Design review of an antibody Fv against the S4 domain of a tyrosine-tRNA ligase

The target was the S4 RNA-binding domain of tyrosine-tRNA ligase from Onion yellows phytoplasma.

Target sequence: ILLVDALVQTKLATSKSEAREFIKDNTIKLFNQKIKSLDFAITKKNTLFDKYVLLKKGKKNNALIVF

Starting Fv, numbered sequentially along each chain: VH: QVQLVQSGAEVKKPGSSVKVSCKASGGSLSTLLFGWVRQAPGQGLEWVGSVILVIDRTNYARKFQGRVTITADKSSNIAYMELTSLRFEDTAVYYCARTNRDPSGKIFENVNFALEVWGQGTTVTVSS VL: QSALTQPPSASGSPGQSVTISCTGTYNDPGEDVFESWYQQHAGKVPKLMIFEVDDRASGVPDRFSGSKSGNTASLTVSGLQAEDEADYYCSSFTIQTLKSVFGGGTKLTVL

Modelled complex:
């Protein structure tokens, strides 16, 4: 799943355009690692236990995606 | 509103085992963080172990590794903690506790891992 | 993150502010740590007060506040009242390791 799409599906962003702005603003983390690439795709390599990722916007907006 | 109701007090001899139950009512067991915490007389809170049901993973505090087993039965809505090879220092009140929200589906908004719902505690006394 | 250190006691007079510290919320690279604070009156079950550093649990008065600076989380009780006399515990959860830790606890006395 593309990071931009994940941000919209988790409601951390209201649109793909807003999601791209958040990524450009360095406000998006996958777990504790900032993601700066607009093309970033979340894959099994990014998951813990082949099962989930923690997606963050800023300091307090957390979402969990289960695969 | 979900409530956690634990099994009654137990008196055990050293070397035996105890199995404490924790039933969720008014809701289900948490699919995020569900944990077991104990408190010996006059002492602080101590983590025993946890389950994250959505990923079927259990973590035990190192102190209890090899002596504790935490299980959950989703169909009966009961979690269990079994502690074996009991010692006098295992005398404590044992609590179950969980996160307040049960996420559903694959996408979980506004998650946290704080223990908001607590059982009433189960006193386990180990004496000869 | 092996241990959380709290002062064993704290005290204040009614109406004053008291701050309880919790040190040891280390951040290894790539780890996400979630902090929380619990209140326990004598003979009662623990009650969640603060989660995610500074968010109050439902029904918790706004005179309870949380903060974090570096590896130290803090709980501040302002406008101290007699019912605030209790034990207070900080806790952390690390999502990558699934490890949870409680601090040793702080007995708050209202003078």
């Amino acid at each position: 799943i593309l990071l931009v799409d994940a941000l919209v599906q988790t409601k951390l962003a209201t649109s793909k355009s807003e999601a791209r702005e958040f990524i450009k603003d360095n406000t998006i983390k996958l777990f504790n690692q900032k993601i700066k690439s607009l093309d970033f795709a979340i894959t099994k390599k990014n998951t813990l236990f082949d099962k989930y990722v923690l997606l963050k916007k800023g300091k307090k907006n957390n979402a969990l995606i289960v695969f | 509103q979900v409530q956690l109701v634990q099994s009654g007090a137990e008196v055990k001899k050293p070397g035996s085992s105890v199995k404490v139950s924790c039933k969720a009512s008014g809701g289900s067991l948490s699919t995020l963080l569900f944990g077991w915490v104990r408190q010996a007389p006059g002492q602080g809170l101590e983590w025993v172990g946890s389950v994250i049901l959505v990923i079927d993973r259990t973590n035990y505090a190192r102190k209890f590794q090899g002596r504790v087993t935490i299980t959950a039965d989703k169909s009966s809505n009961i979690a269990y903690m079994e502690l074996t090879s009991l010692r006098f220092e295992d005398t404590a009140v044992y609590y179950c506790a969980r996160t307040n929200r049960d996420p559903s589906g694959k996408i979980f908004e506004n998650v946290n891992f704080a223990l908001e719902v607590w059982g009433q505690g189960t006193t386990v006394t180990v004496s000869s | 993150q092996s241990a959380l250190t709290q002062p064993p006691s704290a005290s204040g007079s009614p109406g004053q502010s008291v701050t309880i510290s919790c040190t040891g919320t280390y951040n290894d690279p790539g780890e996400d740590v979630f902090e929380s604070w619990y209140q326990q009156h004598a003979g009662k079950v623990p009650k969640l007060m603060i989660f995610e550093v500074d968010d109050r649990a439902s029904g918790v008065p706004d005179r309870f506040s949380g903060s974090k600076s570096g590896n130290t989380a803090s709980l501040t009780v302002s406008g101290l009242q007699a019912e605030d006399e209790a034990d207070y515990y900080c806790s952390s959860f690390t999502i990558q390791t699934l490890k949870s830790v409680f601090g040793g606890g702080t007995k708050l006395t209202v003078l």

All structures were computed, and the effect of each replacement was judged from the predicted interface, not measured.

Round 1 combined VH Phe108→Ile and VH Glu109→Asn in CDR-H3, and the pair gave a predicted gain. VH Ile108 kept the main-chain hydrogen bond and side-chain contact with target Leu64, but no longer reached target Val66. VH Asn109 exchanged a salt bridge with target Lys11 for a hydrogen bond to the backbone of target Thr10, while VH Val111 loosened its contact with target Asn62. Isoleucine favors an extended backbone, which may suit pairing with a target strand, but this round could not separate the replacements. Both entered the template, the best design so far.

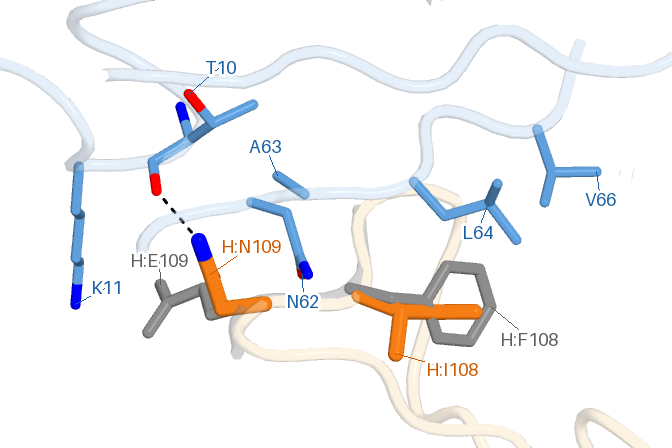
VH Phe108→Ile and Glu109→Asn, with old side chains in gray, new ones in orange, and target residues including Thr10, Lys11, Leu64 and Val66 in blue. In every panel, a dashed line is a polar contact in that particular model; the text follows the consensus of the predictions, so the two can differ.

In round 2, VL Ile95→Leu in CDR-L3 left the ranking about the same. Leucine still lay against target Tyr52 and Leu54 and added target Phe31, but its backbone hydrogen bond to that tyrosine disappeared, and VL Phe34 parted from target Leu54. These changes may have offset one another, and isoleucine stayed.

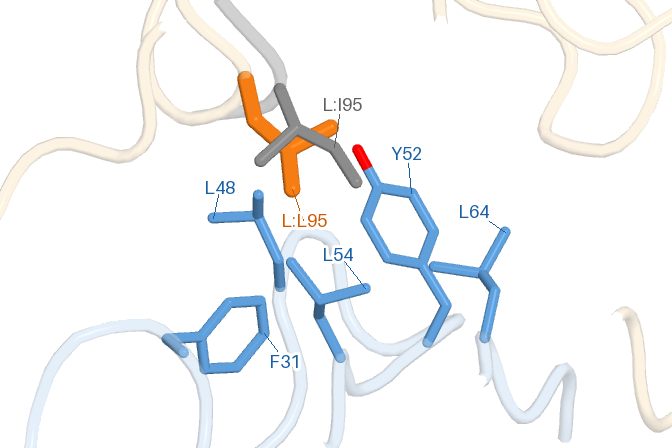
VL Ile95→Leu beside target Phe31, Tyr52 and Leu54.

Round 3 tried VH Lys106→Ser in CDR-H3, which was computed to be neutral and was not kept. Serine gave up the lysine's packing against target Val66 but preserved the main-chain hydrogen bond with it. The long side chain therefore appeared to contribute little.

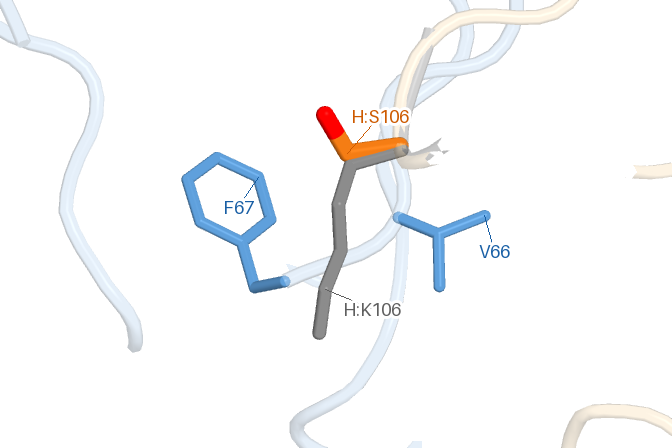
VH Lys106→Ser beside target Val66 and Phe67.

Round 4 paired VH Leu32→Phe in CDR-H1 with VH Ile107→Val in CDR-H3, for no clear predicted gain or loss. The phenylalanine settled against target Leu64, which leucine had only grazed, while the shorter valine kept target Thr10 and lost target Gln9. Elsewhere, VH Val54 met target Val66 and VH Asn110 added a hydrogen bond to the backbone of target Asn62, but VL Asp32 and VL Phe34 withdrew from target Leu54. Packing seemed merely redistributed, and neither replacement was retained.

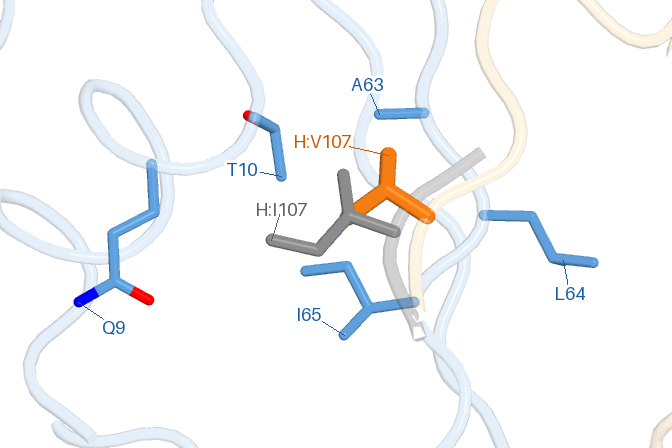
VH Ile107→Val near target Gln9, Thr10 and Ile65.

With VL Ile95→Val in round 5, the design ranked level with the template, which remained in place. Valine kept the backbone hydrogen bond to target Tyr52, but its side chain rested on target Phe31 instead of Tyr52 and Leu54. VH Asn109 also lost its bond to target Thr10. Together with round 2, this suggested that the hydrophobic patch accepted several aliphatic shapes.

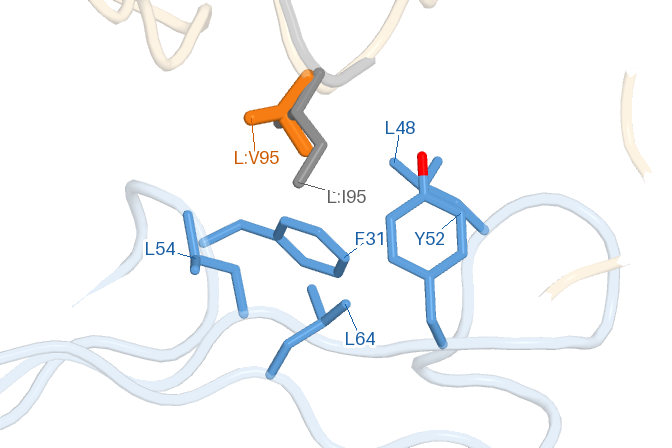
VL Ile95→Val among target Phe31, Tyr52 and Leu54.

Round 6 introduced VH Val54→Phe in CDR-H2 and VH Asn110→His in CDR-H3, yielding a comparable predicted binder. Where valine had just brushed target Val66, the ring reached target Tyr52 and Leu64. Histidine maintained the main-chain pairing with target Asn62 but lost a further hydrogen bond to it. The added aromatic surface brought no net benefit in this combination, and the pair was dropped.

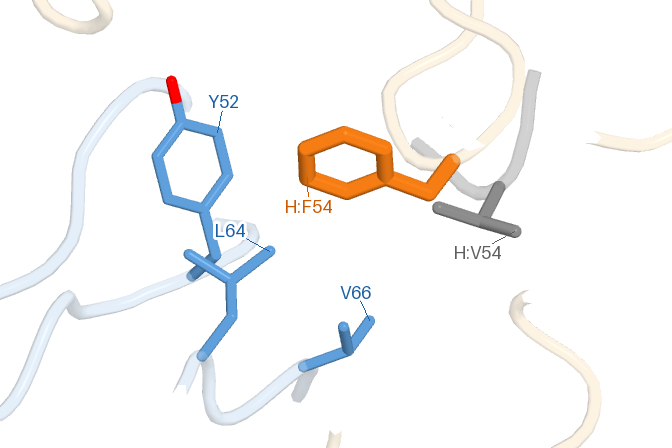
VH Val54→Phe near target Tyr52, Leu64 and Val66.

In round 7, VH Arg57→Lys in CDR-H2 made no appreciable difference to the ranking and was set aside. Both residues leaned against target Phe49, consistent with their similar chemistry: a long, flexible chain ending in a positive charge.

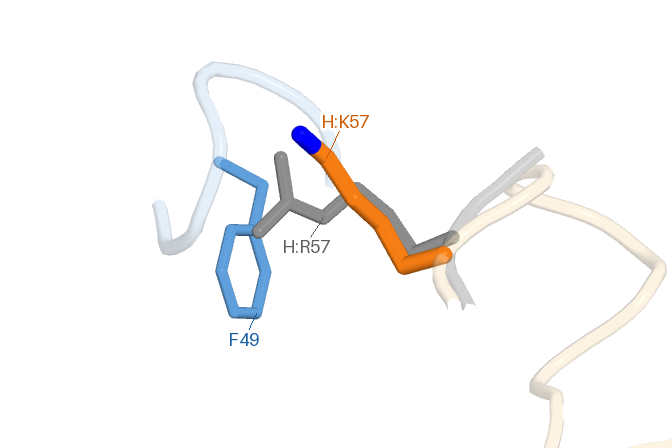
VH Arg57→Lys beside target Phe49.

Round 8 made the CDR-H3 replacement VH Val111→Thr, and the design ranked lower. Threonine kept the backbone hydrogen bond to target Asn62 and added another through its side chain, so the contacts alone did not explain the loss. Possibly the hydroxyl, near target Leu54 and Leu64, cost more to remove from water than its bond repaid. The template kept valine.

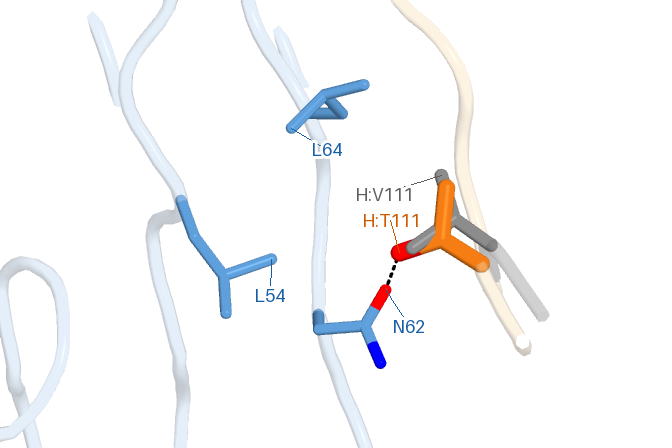
VH Val111→Thr near target Leu54, Asn62 and Leu64.

VL Gln96→Ser in CDR-L3, tried in round 9, was neutral in the prediction and was not adopted. Glutamine had rested against target Leu48, whereas serine only skimmed it and the nearby aromatic rings. VL Ile95 picked up target Phe31, while VL Asp32 lost both its contact with target Leu54 and its salt bridge with target Lys56, with no evident net cost.

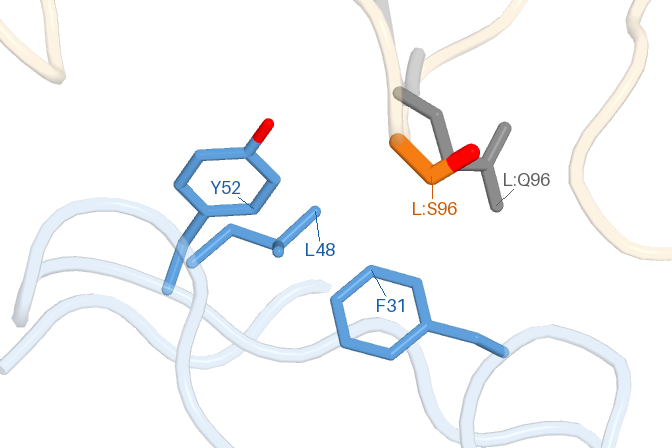
VL Gln96→Ser near target Phe31, Leu48 and Tyr52.

Round 10 tested VL Gln96→Trp, and the ranking again held steady. The indole lay against target Phe31 instead of Leu48, and VL Asp32 slipped off target Leu54. Since small and bulky residues fared alike, this position appeared permissive. Glutamine stayed.

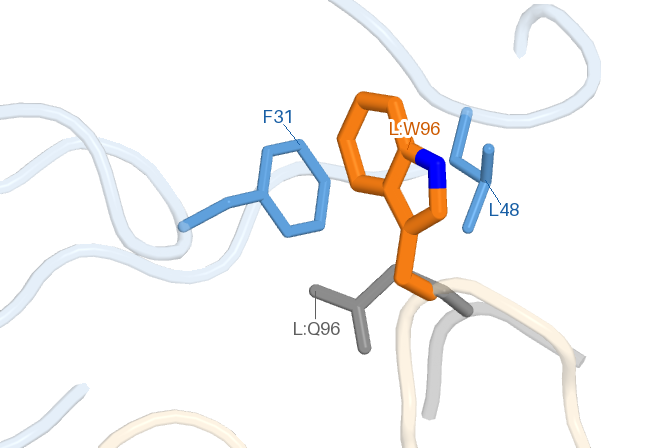
VL Gln96→Trp beside target Phe31 and Leu48.

In round 11, VH Arg57→Ile in CDR-H2 produced a better predicted binder. Isoleucine retained the contact with target Phe49 and also packed against target Lys51. The backbone of VH Ile55 gained a hydrogen bond to that lysine, and VL Ile95 met target Phe31. A compact, uncharged side chain plausibly sat more comfortably between an aromatic ring and a lysine than either positively charged residue had. The replacement joined the template.

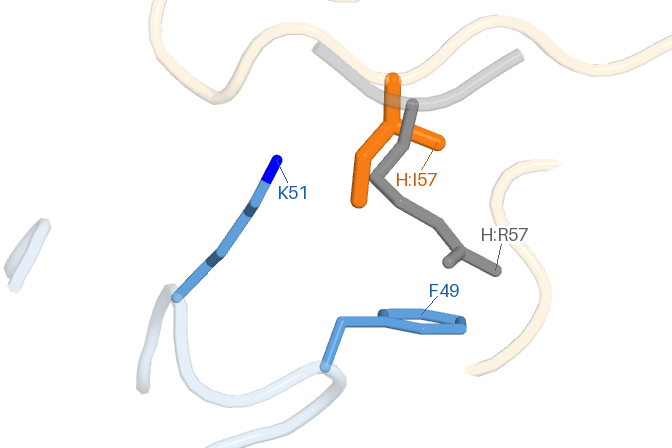
VH Arg57→Ile beside target Phe49 and Lys51.

Round 12 applied VH Asn109→Glu, restoring the starting residue, with essentially no predicted change. The salt bridge and packing with target Lys11 returned in place of the hydrogen bond to target Thr10. The two polar arrangements seemed interchangeable, which pointed to VH Ile108 as the likelier source of the gain in round 1, although the template had changed since then. Asparagine was retained.

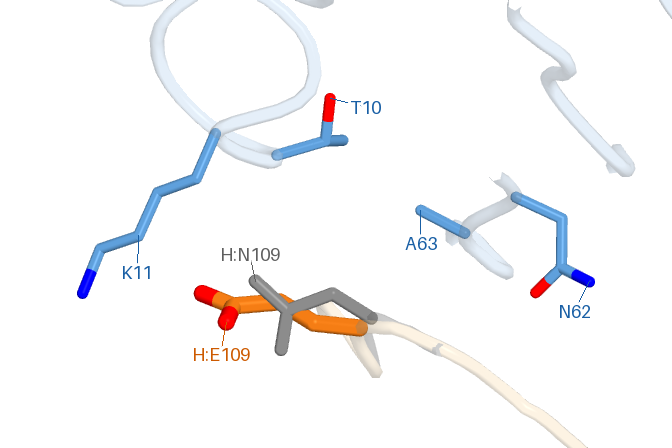
VH Asn109→Glu near target Thr10 and Lys11.

Round 13 brought VH Val111→Pro in CDR-H3, which was computed to be favorable. Proline, which has no amide hydrogen, lost the backbone hydrogen bond to target Asn62 and only lightly touched target Asn62 and Leu64. Neighboring VH Asn110 gained a hydrogen bond to the backbone of target Asn62. Meanwhile, VL Asp32 lost its hydrogen bond to target Asn32, and target Lys60 lost a hydrogen bond with VL Glu52 and a salt bridge with VL Asp55. The contacts did not readily account for a gain. Proline may have held the loop in a suitable shape while staying nonpolar, unlike threonine. It was carried forward.

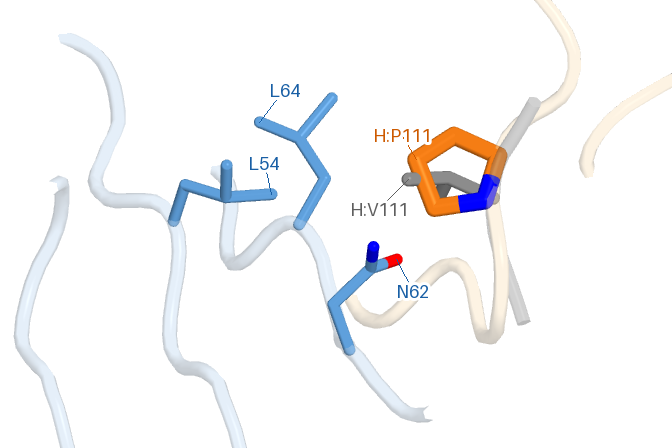
VH Val111→Pro near target Leu54, Asn62 and Leu64.

In round 14, VH Ile55→Leu in CDR-H2 ranked alongside the template and did not displace it. Leucine preserved the backbone hydrogen bond to target Lys51 and the contacts with target Tyr52 and Val66. Only the packing against the lysine was lost, and it appeared dispensable here.

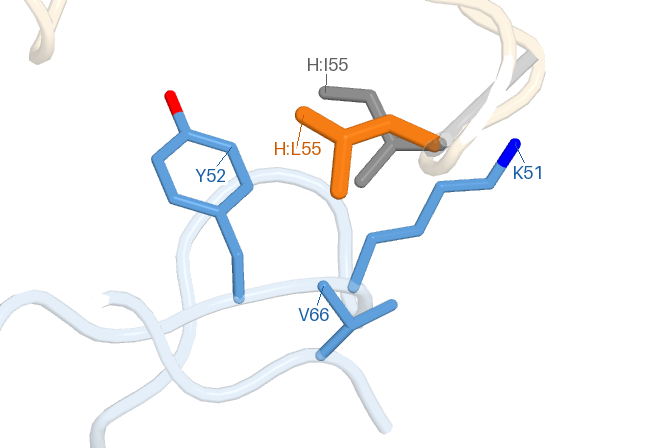
VH Ile55→Leu among target Lys51, Tyr52 and Val66.

Round 15 tried VH Lys106→Trp in CDR-H3 and gave a poorer predicted binder. The main-chain bond with target Val66 survived, but the side chain left that valine for target Gln9 and Ile65, and VL Asp55 regained its salt bridge with target Lys60. Serine had lost the same packing without penalty, so the difficulty more likely lay in accommodating a large, rigid ring. Lysine remained.

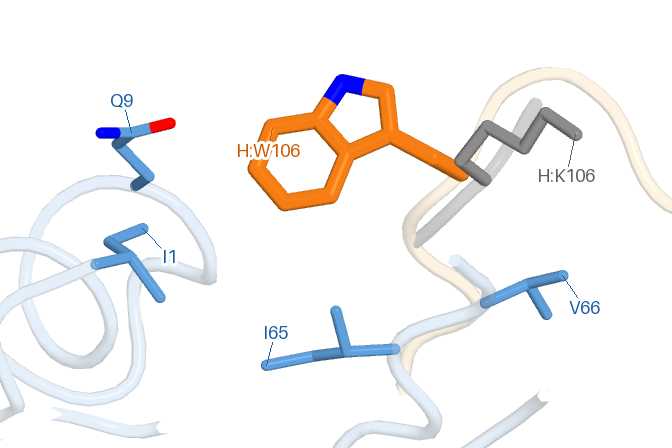
VH Lys106→Trp near target Gln9, Ile65 and Val66.

VH Val54→Leu in CDR-H2 followed in round 16 and was computed to be neutral. Valine by now sat against target Val66, and leucine did the same, while the backbone of VH Asn110 added a hydrogen bond to target Asn62. The longer side chain found no new partner and was not kept.

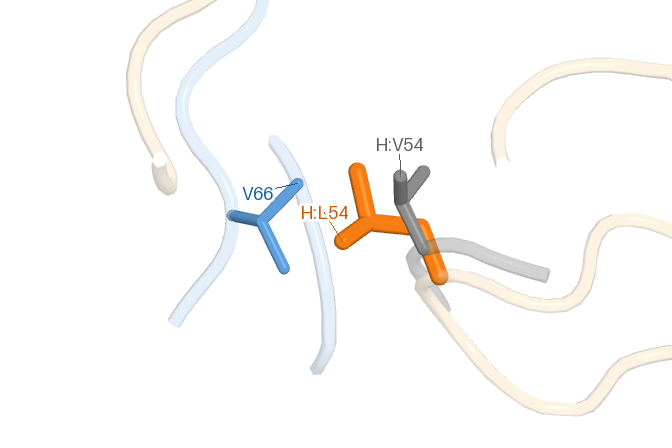
VH Val54→Leu beside target Val66.

In round 17, VL Asp32→Pro in CDR-L1 led to a predicted loss. Proline kept target Leu54 and added target Phe31, but could not form the salt bridge with target Lys56. New contacts from VL Asp28, Asp55 and Ile95, to target Asn32, Lys60 and Leu64 respectively, did not compensate. Removing the negative charge may have mattered, but the bridge had also vanished in round 9 without penalty, so proline's constraint on the backbone may have contributed. The template kept aspartate.

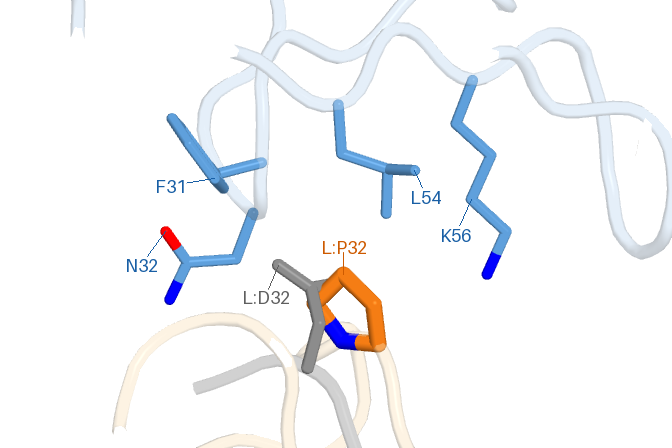
VL Asp32→Pro among target Phe31, Asn32, Leu54 and Lys56.

Round 18 made VL Gly30→Ala in CDR-L1, leaving the ranking about where it was. Glycine had scarcely reached target Asn32, whereas alanine formed a backbone hydrogen bond to it. Such a bond between loops may do little more than replace one to water, and alanine was not adopted.

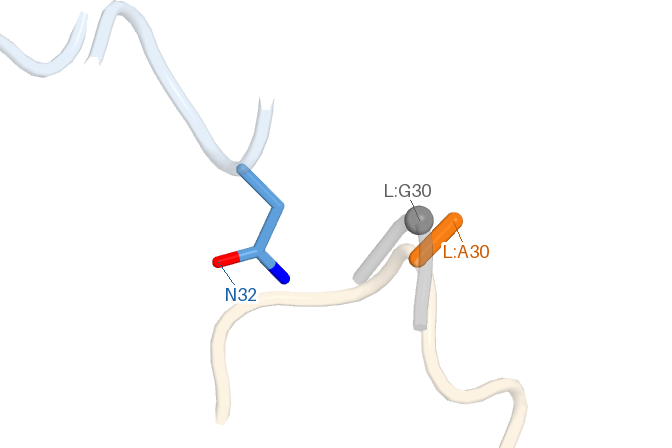
VL Gly30→Ala beside target Asn32.

The best design overall was the template from round 13, carrying VH Arg57→Ile, Phe108→Ile, Glu109→Asn and Val111→Pro, with VL unchanged. It ranked far higher than the starting Fv, and its interface was predicted with confidence.

Final sequence: VH: QVQLVQSGAEVKKPGSSVKVSCKASGGSLSTLLFGWVRQAPGQGLEWVGSVILVIDITNYARKFQGRVTITADKSSNIAYMELTSLRFEDTAVYYCARTNRDPSGKIINNPNFALEVWGQGTTVTVSS VL: QSALTQPPSASGSPGQSVTISCTGTYNDPGEDVFESWYQQHAGKVPKLMIFEVDDRASGVPDRFSGSKSGNTASLTVSGLQAEDEADYYCSSFTIQTLKSVFGGGTKLTVL

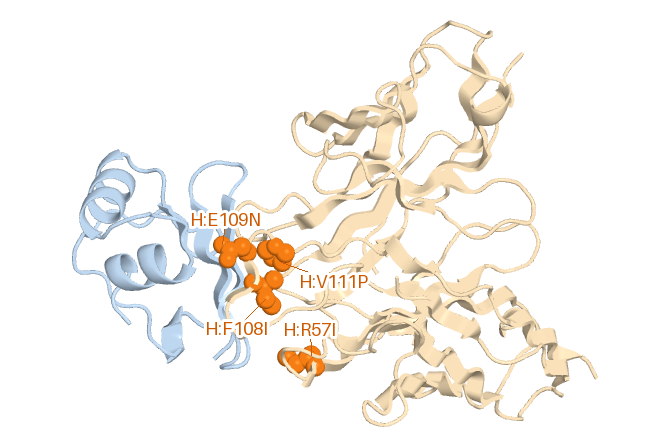
The whole final complex, with the target in pale blue, the binder in pale orange and the side chains that differ from the start as orange spheres.

The predictions favored a CDR-H3 whose backbone paired with the target strand, through VH positions 106, 108 and 110 opposite target Val66, Leu64 and Asn62. Along this stretch they accepted lysine or serine at VH 106 and asparagine or glutamate at VH 109, probably preferred isoleucine at VH 108, and preferred proline at VH 111. In CDR-H2 they favored isoleucine over a positive charge at VH 57, against target Phe49 and Lys51, with aliphatic residues at VH 54 and 55 covering target Val66 and Tyr52.

In VL, the favored design placed an aliphatic residue at position 95 against target Phe31 and Tyr52, with VL Phe34 on target Leu54 and VL Leu98 on target Phe49. VL Asp32 and Asp54 faced target Lys56 and Lys60. Of these VL positions, only 32 and 95 were varied, while nearby VL 96 tolerated very different sizes. The predictions argued against tryptophan at VH 106, threonine at VH 111 and proline at VL 32, even though each of them made new contacts with the target.